# Designing a minibinder against a Zooshikella ParB/Sulfiredoxin domain

The target is a ParB/Sulfiredoxin domain-containing protein from Zooshikella. Its site spans a helical face and neighbouring loops and strands, met by two helices of a 69-residue minibinder.

Target sequence: MSNDYGYDIKLINVNKIIATEHHCKEHAYKLSQIIKVESVWTDPLIIEKNKFFVMDGHHRLAAAQLLGFSYIPCILLEYSDTRLSVSSWRSEFEITESLINQYVQKQALLPYKTTRHTLNPKPKKIKITINELTQNESTCSYAF

Starting binder: MRKMTEEEFPERFQEIFREHDEKIEVIYEEFMEPDDPEERARKREEWREETEKEDERFDELFDEYRKYN

Predicted complex (target, then binder):
């Protein structure tokens, strides 16, 4: 697809996605209302390909949870992907996949505004209706 | 350029967060008001642009702090 730049985009079961960082609840609420009014999902999350921990999109994950969605469109990446840049906004953290794995194994969250994951090229917006994201499990047997 | 102190960094961080949160609140209110899908789409894009501006300001803040610390 001309707008994917080779990014692997899939609908992923909300319950399998693992948050790695705290978020602002007020911002997530506002975003949920925007998504509800627009009735389309436009910005896929970026998640780690194998364990599904969030690289980018913690507010979008929270918004989908508030709206009761079953699925979220996600870009699946490995940390070795050359299109991905990873850094920290906080001097006390050196963000690596190993550090993120340690937090996930402890069931702990990094502080809000800690990790910075950016993609080059920037992914294009998508248009997935929210009806598609609320469908039951039998229609998405190939989604994770 | 003056070295940023450990006390100044958290204050500058909170300043950036508050300024952009206030702008986001206005954009949100304007998004929720119109009856026109094109106006809503424009406000949604303003929301994205504002969050990108905030991220860029945080990048500058952290670069400035790390340069001398």
């Amino acid at each position: 697809m001309s707008n994917d730049y080779g990014y692997d985009i899939k609908l992923i079961n909300v319950n399998k996605i693992i948050a790695t960082e705290h978020h602002c609840k007020e911002h997530a609420y506002k975003l949920s209302q925007i998504i509800k009014v627009e009735s389309v999902w436009t910005d896929p999350l970026i998640i780690e390909k194998n364990k599904f921990f969030v690289m980018d999109g913690h507010h979008r994950l929270a918004a989908a949870q508030l709206l009761g969605f079953s699925y979220i469109p996600c870009i699946l990446l490995e940390y070795s992907d050359t299109r991905l840049s990873v850094s920290s906004w906080r001097s006390e953290f050196e963000i690596t996949e190993s550090l993120i794995n340690q937090y996930v194994q402890k069931q702990a969250l990094l502080p809000y505004k800690t990790t910075r994951h950016t993609l080059n090229p920037k992914p294009k917006k998508i248009k997935i209706t929210i009806n598609e994201l609320t469908q039951n499990e039998s229609t998405c047997s190939y989604a994770f | 350029m003056r070295k940023m102190t450990e006390e100044e960094f958290p204050e500058r961080f909170q300043e950036i967060f508050r300024e952009h949160d206030e702008k986001i609140e206005v954009i949100y209110e304007e998004f929720m008001e119109p009856d026109d899908p094109e106006e809503r789409a424009r406000k949604r894009e303003e929301w994205r642009e504002e969050t990108e501006k905030e991220d860029e300001r945080f990048d500058e803040l952290f670069d400035e702090y790390r340069k001398y610390n």

The target's helical face runs from Glu26 to Glu38, and the adjoining surface includes Asp43, Trp89, Lys113 and Arg116. All structures and binding effects here are computed predictions, not measurements. Each round makes replacements in the best binder design so far and is compared with it.

## Round 1: Phe31Gln + Phe62Lys

What happens when two phenylalanines become polar?

Result: Predicted binding is much weaker, and no reliable pose emerges. Phe31 in helix 1 ordinarily rests on target Ile34, Val37 and Glu38, and Phe62 in helix 2 on target Trp89 and Arg90. Polar side chains probably cover these surfaces poorly.

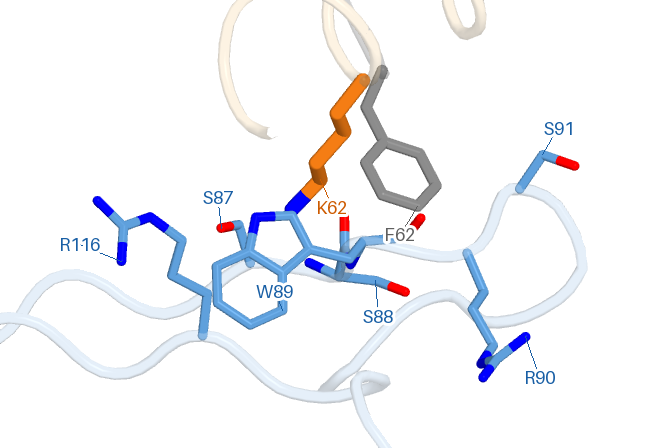
Phe62Lys, overlaid on the earlier pose near Trp89 and Arg90, with the old side chain gray, the new one orange and target residues blue. Each close-up shows one of several predicted models, with close polar atoms joined by dashes; the description keeps to bonds found in a majority of the models.

## Round 2: Glu25Tyr + Arg48Leu

Can uncharged residues stand in for two charged ones?

Result: The variant scores far below the start, with no dependable placement. Glu25 pairs with target Lys30, while Arg48 pairs with target Asp43 and hydrogen-bonds to Thr42. Each also lies near a like charge, but losing the salt bridges may outweigh any relief.

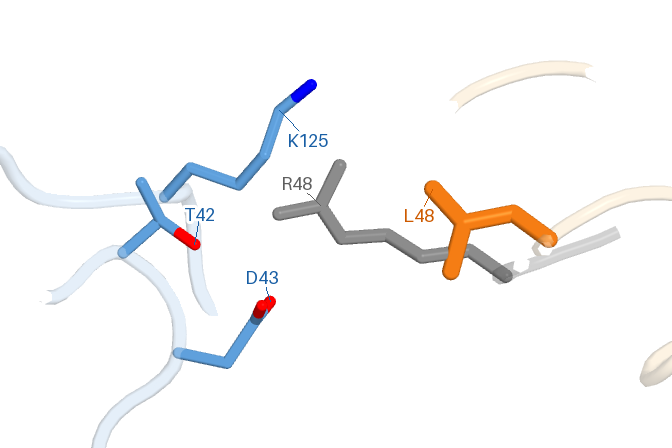
Arg48Leu, overlaid on the earlier pose beside target Thr42, Asp43 and Lys125.

## Round 3: Glu25Asp + Phe62Glu

How do a shorter acid at 25 and a new acid at 62 fare?

Result: Predicted affinity is far lower, and the pose is uncertain. Aspartate keeps the charge that faces target Lys30, but glutamate removes the ring lying against target Trp89, the more drastic chemical change.

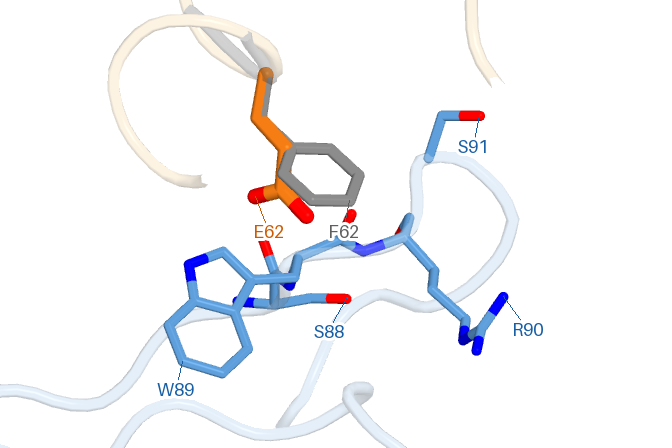
Phe62Glu, overlaid on the earlier pose near target Trp89 and Arg90.

## Round 4: Asp21Trp + Trp47Gln

What if helix 1 gains a tryptophan and helix 2 gives one up?

Result: The pair is predicted to be strongly deleterious, leaving no trustworthy pose. Asp21 only grazes target Lys30, whereas Trp47 spreads over target His27, Lys30, Leu31 and Ile34. Glutamine is unlikely to cover so much.

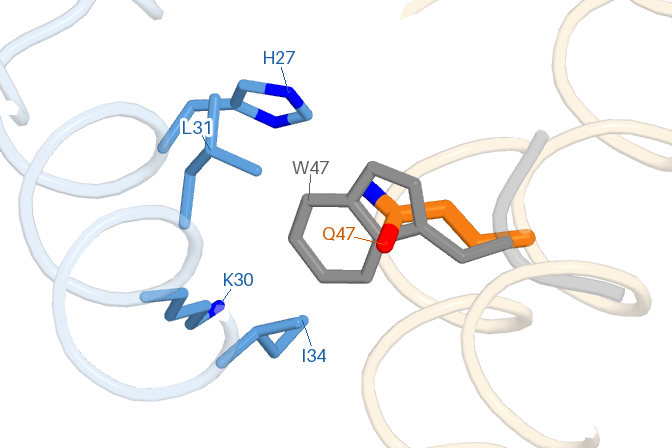
Trp47Gln, overlaid on the earlier pose among target His27, Lys30, Leu31 and Ile34.

## Round 5: Ile24Trp + Phe58Tyr

How does the site respond to larger side chains?

Result: This design scores far below the start and cannot be placed confidently. Ile24 just brushes target His27, and Phe58 sits against target Trp89 and Lys113. Either the added ring system or the hydroxyl could crowd the interface.

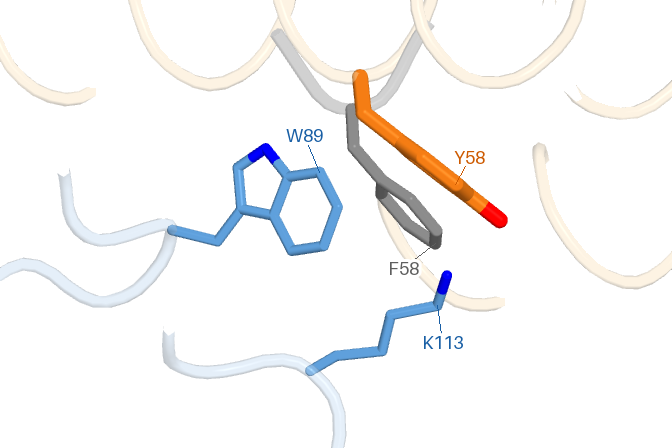
Phe58Tyr, overlaid on the earlier pose beside target Trp89 and Lys113.

## Round 6: Arg40Met + Asp59Gln

What follows from neutralizing two charges in helix 2?

Result: Predicted binding is far weaker, again without a credible pose. Methionine might mimic how Arg40 leans on target Val37. Glutamine, however, cannot reproduce the salt bridge to target Arg116 made by Asp59, which also hydrogen-bonds to target Trp89.

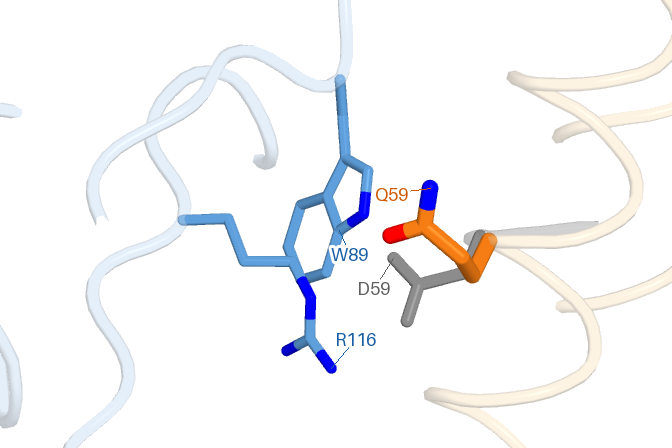
Asp59Gln, overlaid on the earlier pose near target Trp89 and Arg116.

## Round 7: Phe17Met + Phe58Leu

What happens when two rings give way to other hydrophobic side chains?

Result: Predicted affinity is much higher, and this becomes the best design so far. Met17 keeps the contact with target Tyr112 and adds Lys113, while Leu58 still lies against target Trp89 and Lys113.

Elsewhere, binder Phe13 reaches target Trp89 and binder Phe62 reaches target Ser91, though binder Arg66 loses its hydrogen bond to the target's Ser88 backbone. More flexible side chains may let this patch settle together, but neither replacement can be credited alone.

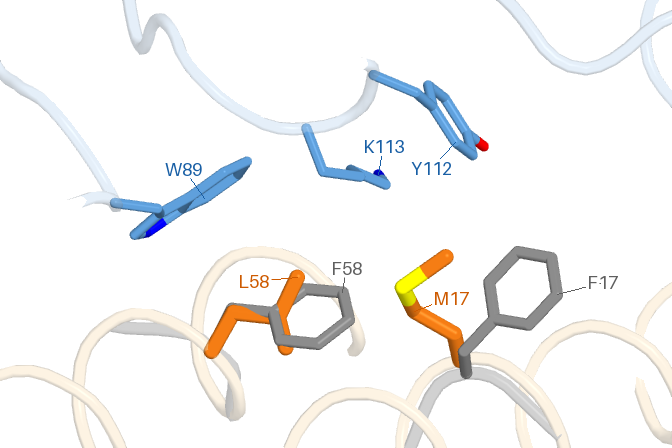
Phe58Leu and Phe17Met beside target Trp89, Tyr112 and Lys113.

## Round 8: Phe13Trp + Asp59Leu

How does more hydrophobic bulk around target Trp89 fare?

Result: The variant scores far below the round 7 design. Trp13 touches target Trp89 and Lys113 as Phe13 does. Leu59 touches target Trp89 and Arg116 but forfeits the hydrogen bond and salt bridge. Binder Asp55 also lets go of Arg116, so that buried or partly covered charge may be left poorly compensated.

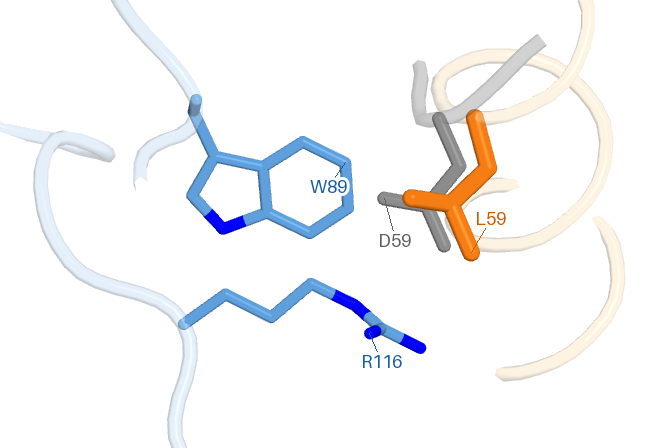
Asp59Leu beside target Trp89 and Arg116.

## Round 9: Met17His + Phe62Tyr

What do rings bearing polar groups do at these positions?

Result: Together they are predicted to be strongly deleterious. His17 keeps methionine's partners, target Tyr112 and Lys113. Tyr62 only skims target Ser88, Trp89 and Ser91, where Phe62 sits firmly on Trp89, Arg90 and Ser91. Either replacement could cause that loosening.

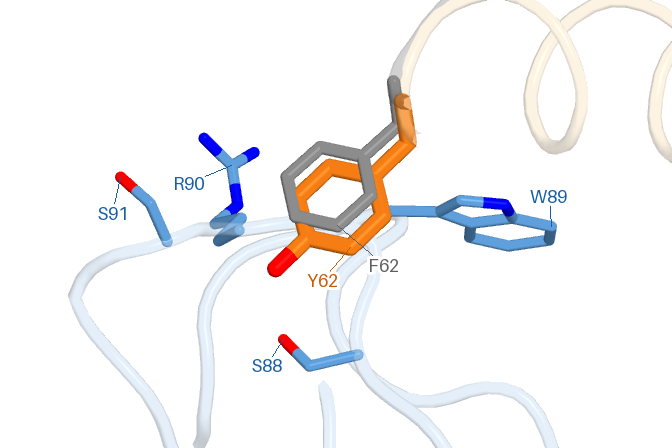
Phe62Tyr near target Ser88, Trp89, Arg90 and Ser91.

## Round 10: His20Lys + Arg48Ala

What if one side chain gains a charge and another is cut back?

Result: Predicted binding is much weaker. Lys20, like histidine, hardly meets target His27. Ala48 loses arginine's bonds to target Thr42 and Asp43. The salt bridges from binder Arg44 to target Asp43 and binder Glu45 to target Lys125 vanish too, suggesting an interdependent network.

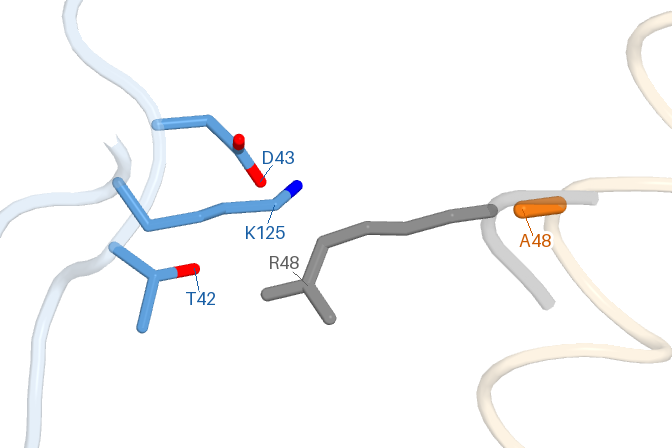
Arg48Ala near target Thr42, Asp43 and Lys125.

## Round 11: Phe13Met + Leu58Ser

What happens with slimmer side chains beside target Lys113?

Result: Predicted affinity is far lower. Met13 keeps target Trp89 but loses Lys113, and Ser58 trades packing against Lys113 for a hydrogen bond. Binder Asp59 loses its hydrogen bond to Trp89, and binder Phe62 its packing there. One new polar bond apparently cannot repay these losses.

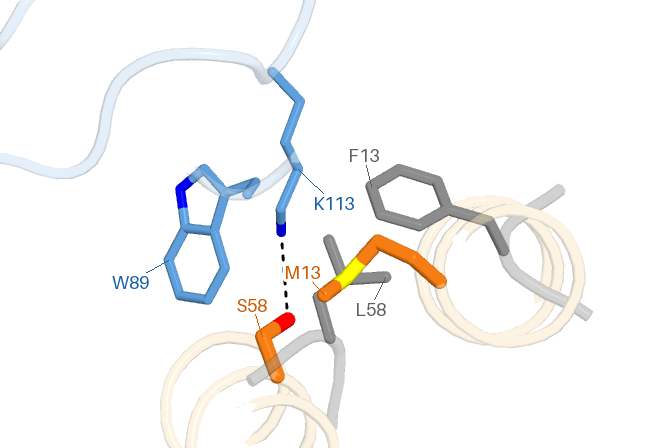
Leu58Ser and Phe13Met beside target Trp89 and Lys113.

## Round 12: Glu25Asp + Phe62Ile

How does the shorter acid fare alongside a branched residue at 62?

Result: The pair scores below the best design so far, though less steeply than earlier setbacks. Asp25 preserves the salt bridge to target Lys30. Ile62 holds target Trp89 but misses Arg90 and Ser91, and binder Glu54 loses its bridge to target Lys113. A ring may span this loop better.

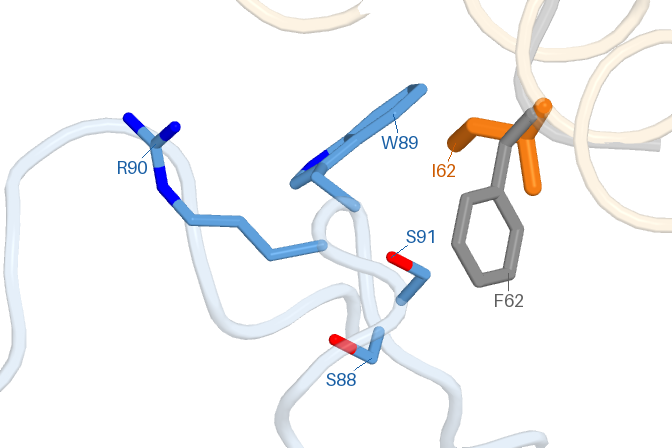
Phe62Ile near target Trp89, Arg90 and Ser91.

## Round 13: Arg40Glu + Asp55Thr

What comes of reversing one charge and removing another?

Result: Predicted binding is far weaker, with no convincing pose. Threonine cannot replace the salt bridges from Asp55 to target Lys113 and Arg116. Glu40 also puts an acid where arginine rests on target Val37, next to the acidic Glu38.

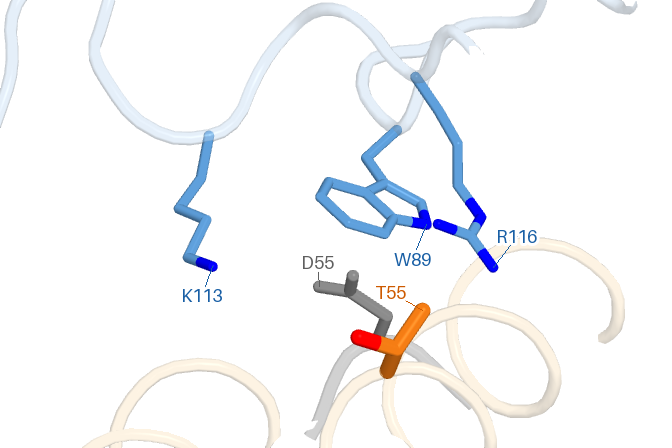
Asp55Thr, overlaid on the earlier pose near target Trp89, Lys113 and Arg116.

## Round 14: Arg44Lys + Asp55Glu

What if the charges stay and only their shapes change?

Result: This variant scores far below the round 7 design. Lys44 keeps the bridge to target Glu38 and gains a hydrogen bond to Thr42, but loses Asp43. Glu55 still touches target Trp89 yet bridges neither Lys113 nor Arg116. Reach and geometry seem to matter as well as charge.

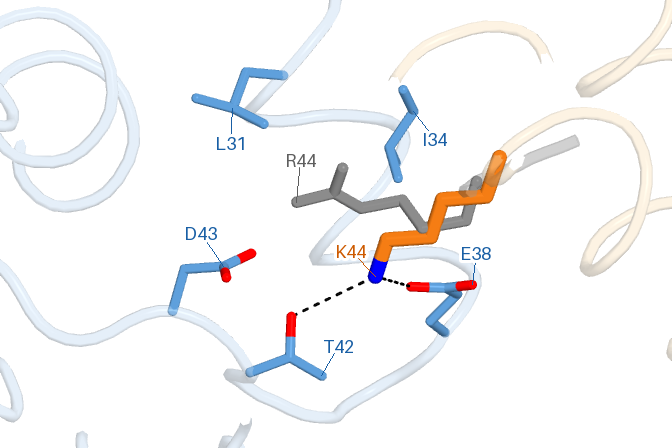
Arg44Lys near target Glu38, Thr42 and Asp43.

## Round 15: Ile24Leu + Phe62Tyr

How does tyrosine at 62 fare when paired with leucine at 24?

Result: The combination is predicted to be beneficial and becomes the best design so far. Leu24 only grazes target His27, giving up a faint touch on Lys30. Tyr62 retains target Trp89, Arg90 and Ser91 and adds Ser88, while binder Arg44 gains target Ile34. Binder Trp47 slips off target Leu31, as in several unfavorable rounds, so that contact seems dispensable.

The same tyrosine sits loosely in round 9. Its fit appears to depend on the rest of the binder, and Leu24 may share the credit.

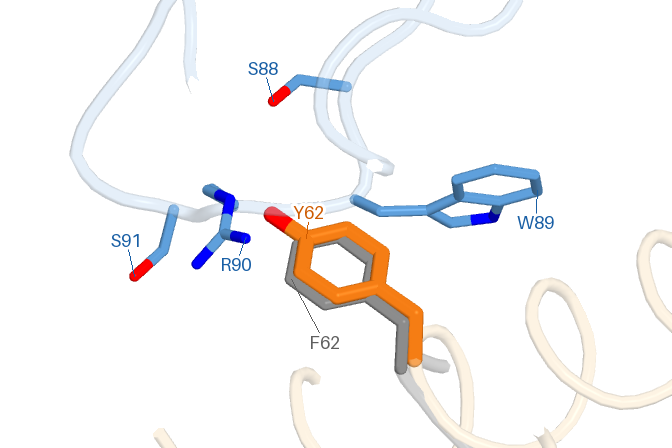
Phe62Tyr beside target Ser88, Trp89, Arg90 and Ser91.

## Round 16: Pro10Glu + Thr51Asp

What do two additional acids bring?

Result: Predicted affinity is much lower than for the round 15 design. Glu10 forms a salt bridge with target Arg90 where proline has no stable contact. Asp51 loses threonine's light touch on target His27, and binder Asp55 disengages from target Arg116. The new bridge may be worth less than the one lost.

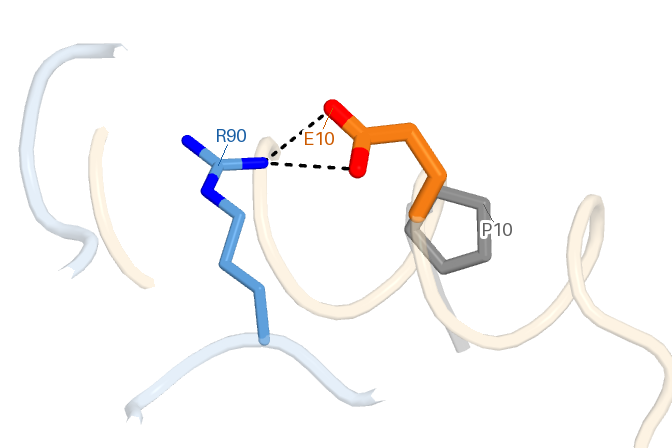
Pro10Glu beside target Arg90.

## The best design and what the target wants

The best design overall comes from round 15 and carries Phe17Met + Ile24Leu + Phe58Leu + Phe62Tyr. It scores far above the start, with a confidently predicted interface.

Final binder: MRKMTEEEFPERFQEIMREHDEKLEVIYEEFMEPDDPEERARKREEWREETEKEDERLDELYDEYRKYN

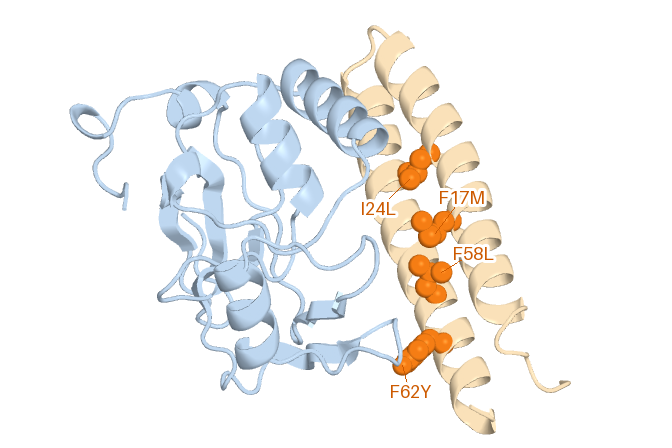
The final complex, with the target pale blue, the binder pale orange and the replaced side chains as orange spheres.

Because replacements come in pairs, lessons about single positions are inferences. Around target Trp89, Tyr112 and Lys113, the predictions favor fitted hydrophobic packing from binder Phe13, Met17 and Leu58, with an aromatic ring at 62, best as tyrosine alongside Leu24. On the target's helical face, they favor keeping binder Phe31 and Trp47, while the untested Tyr28 and Met32 add further packing.

They also favor precisely placed charges. Binder Asp55 and Asp59 hold target Arg116, with Asp55 also bridging Lys113. Binder Arg44 and Arg48 meet target Asp43, with Arg44 also bridging Glu38, and an acid at binder position 25 faces target Lys30.

The predictions argue against charged residues at 62, polar ones at 17, 31, 47 or 58, and neutralizing or reshaping the aspartates and arginines of these networks, even when a new bond appears elsewhere.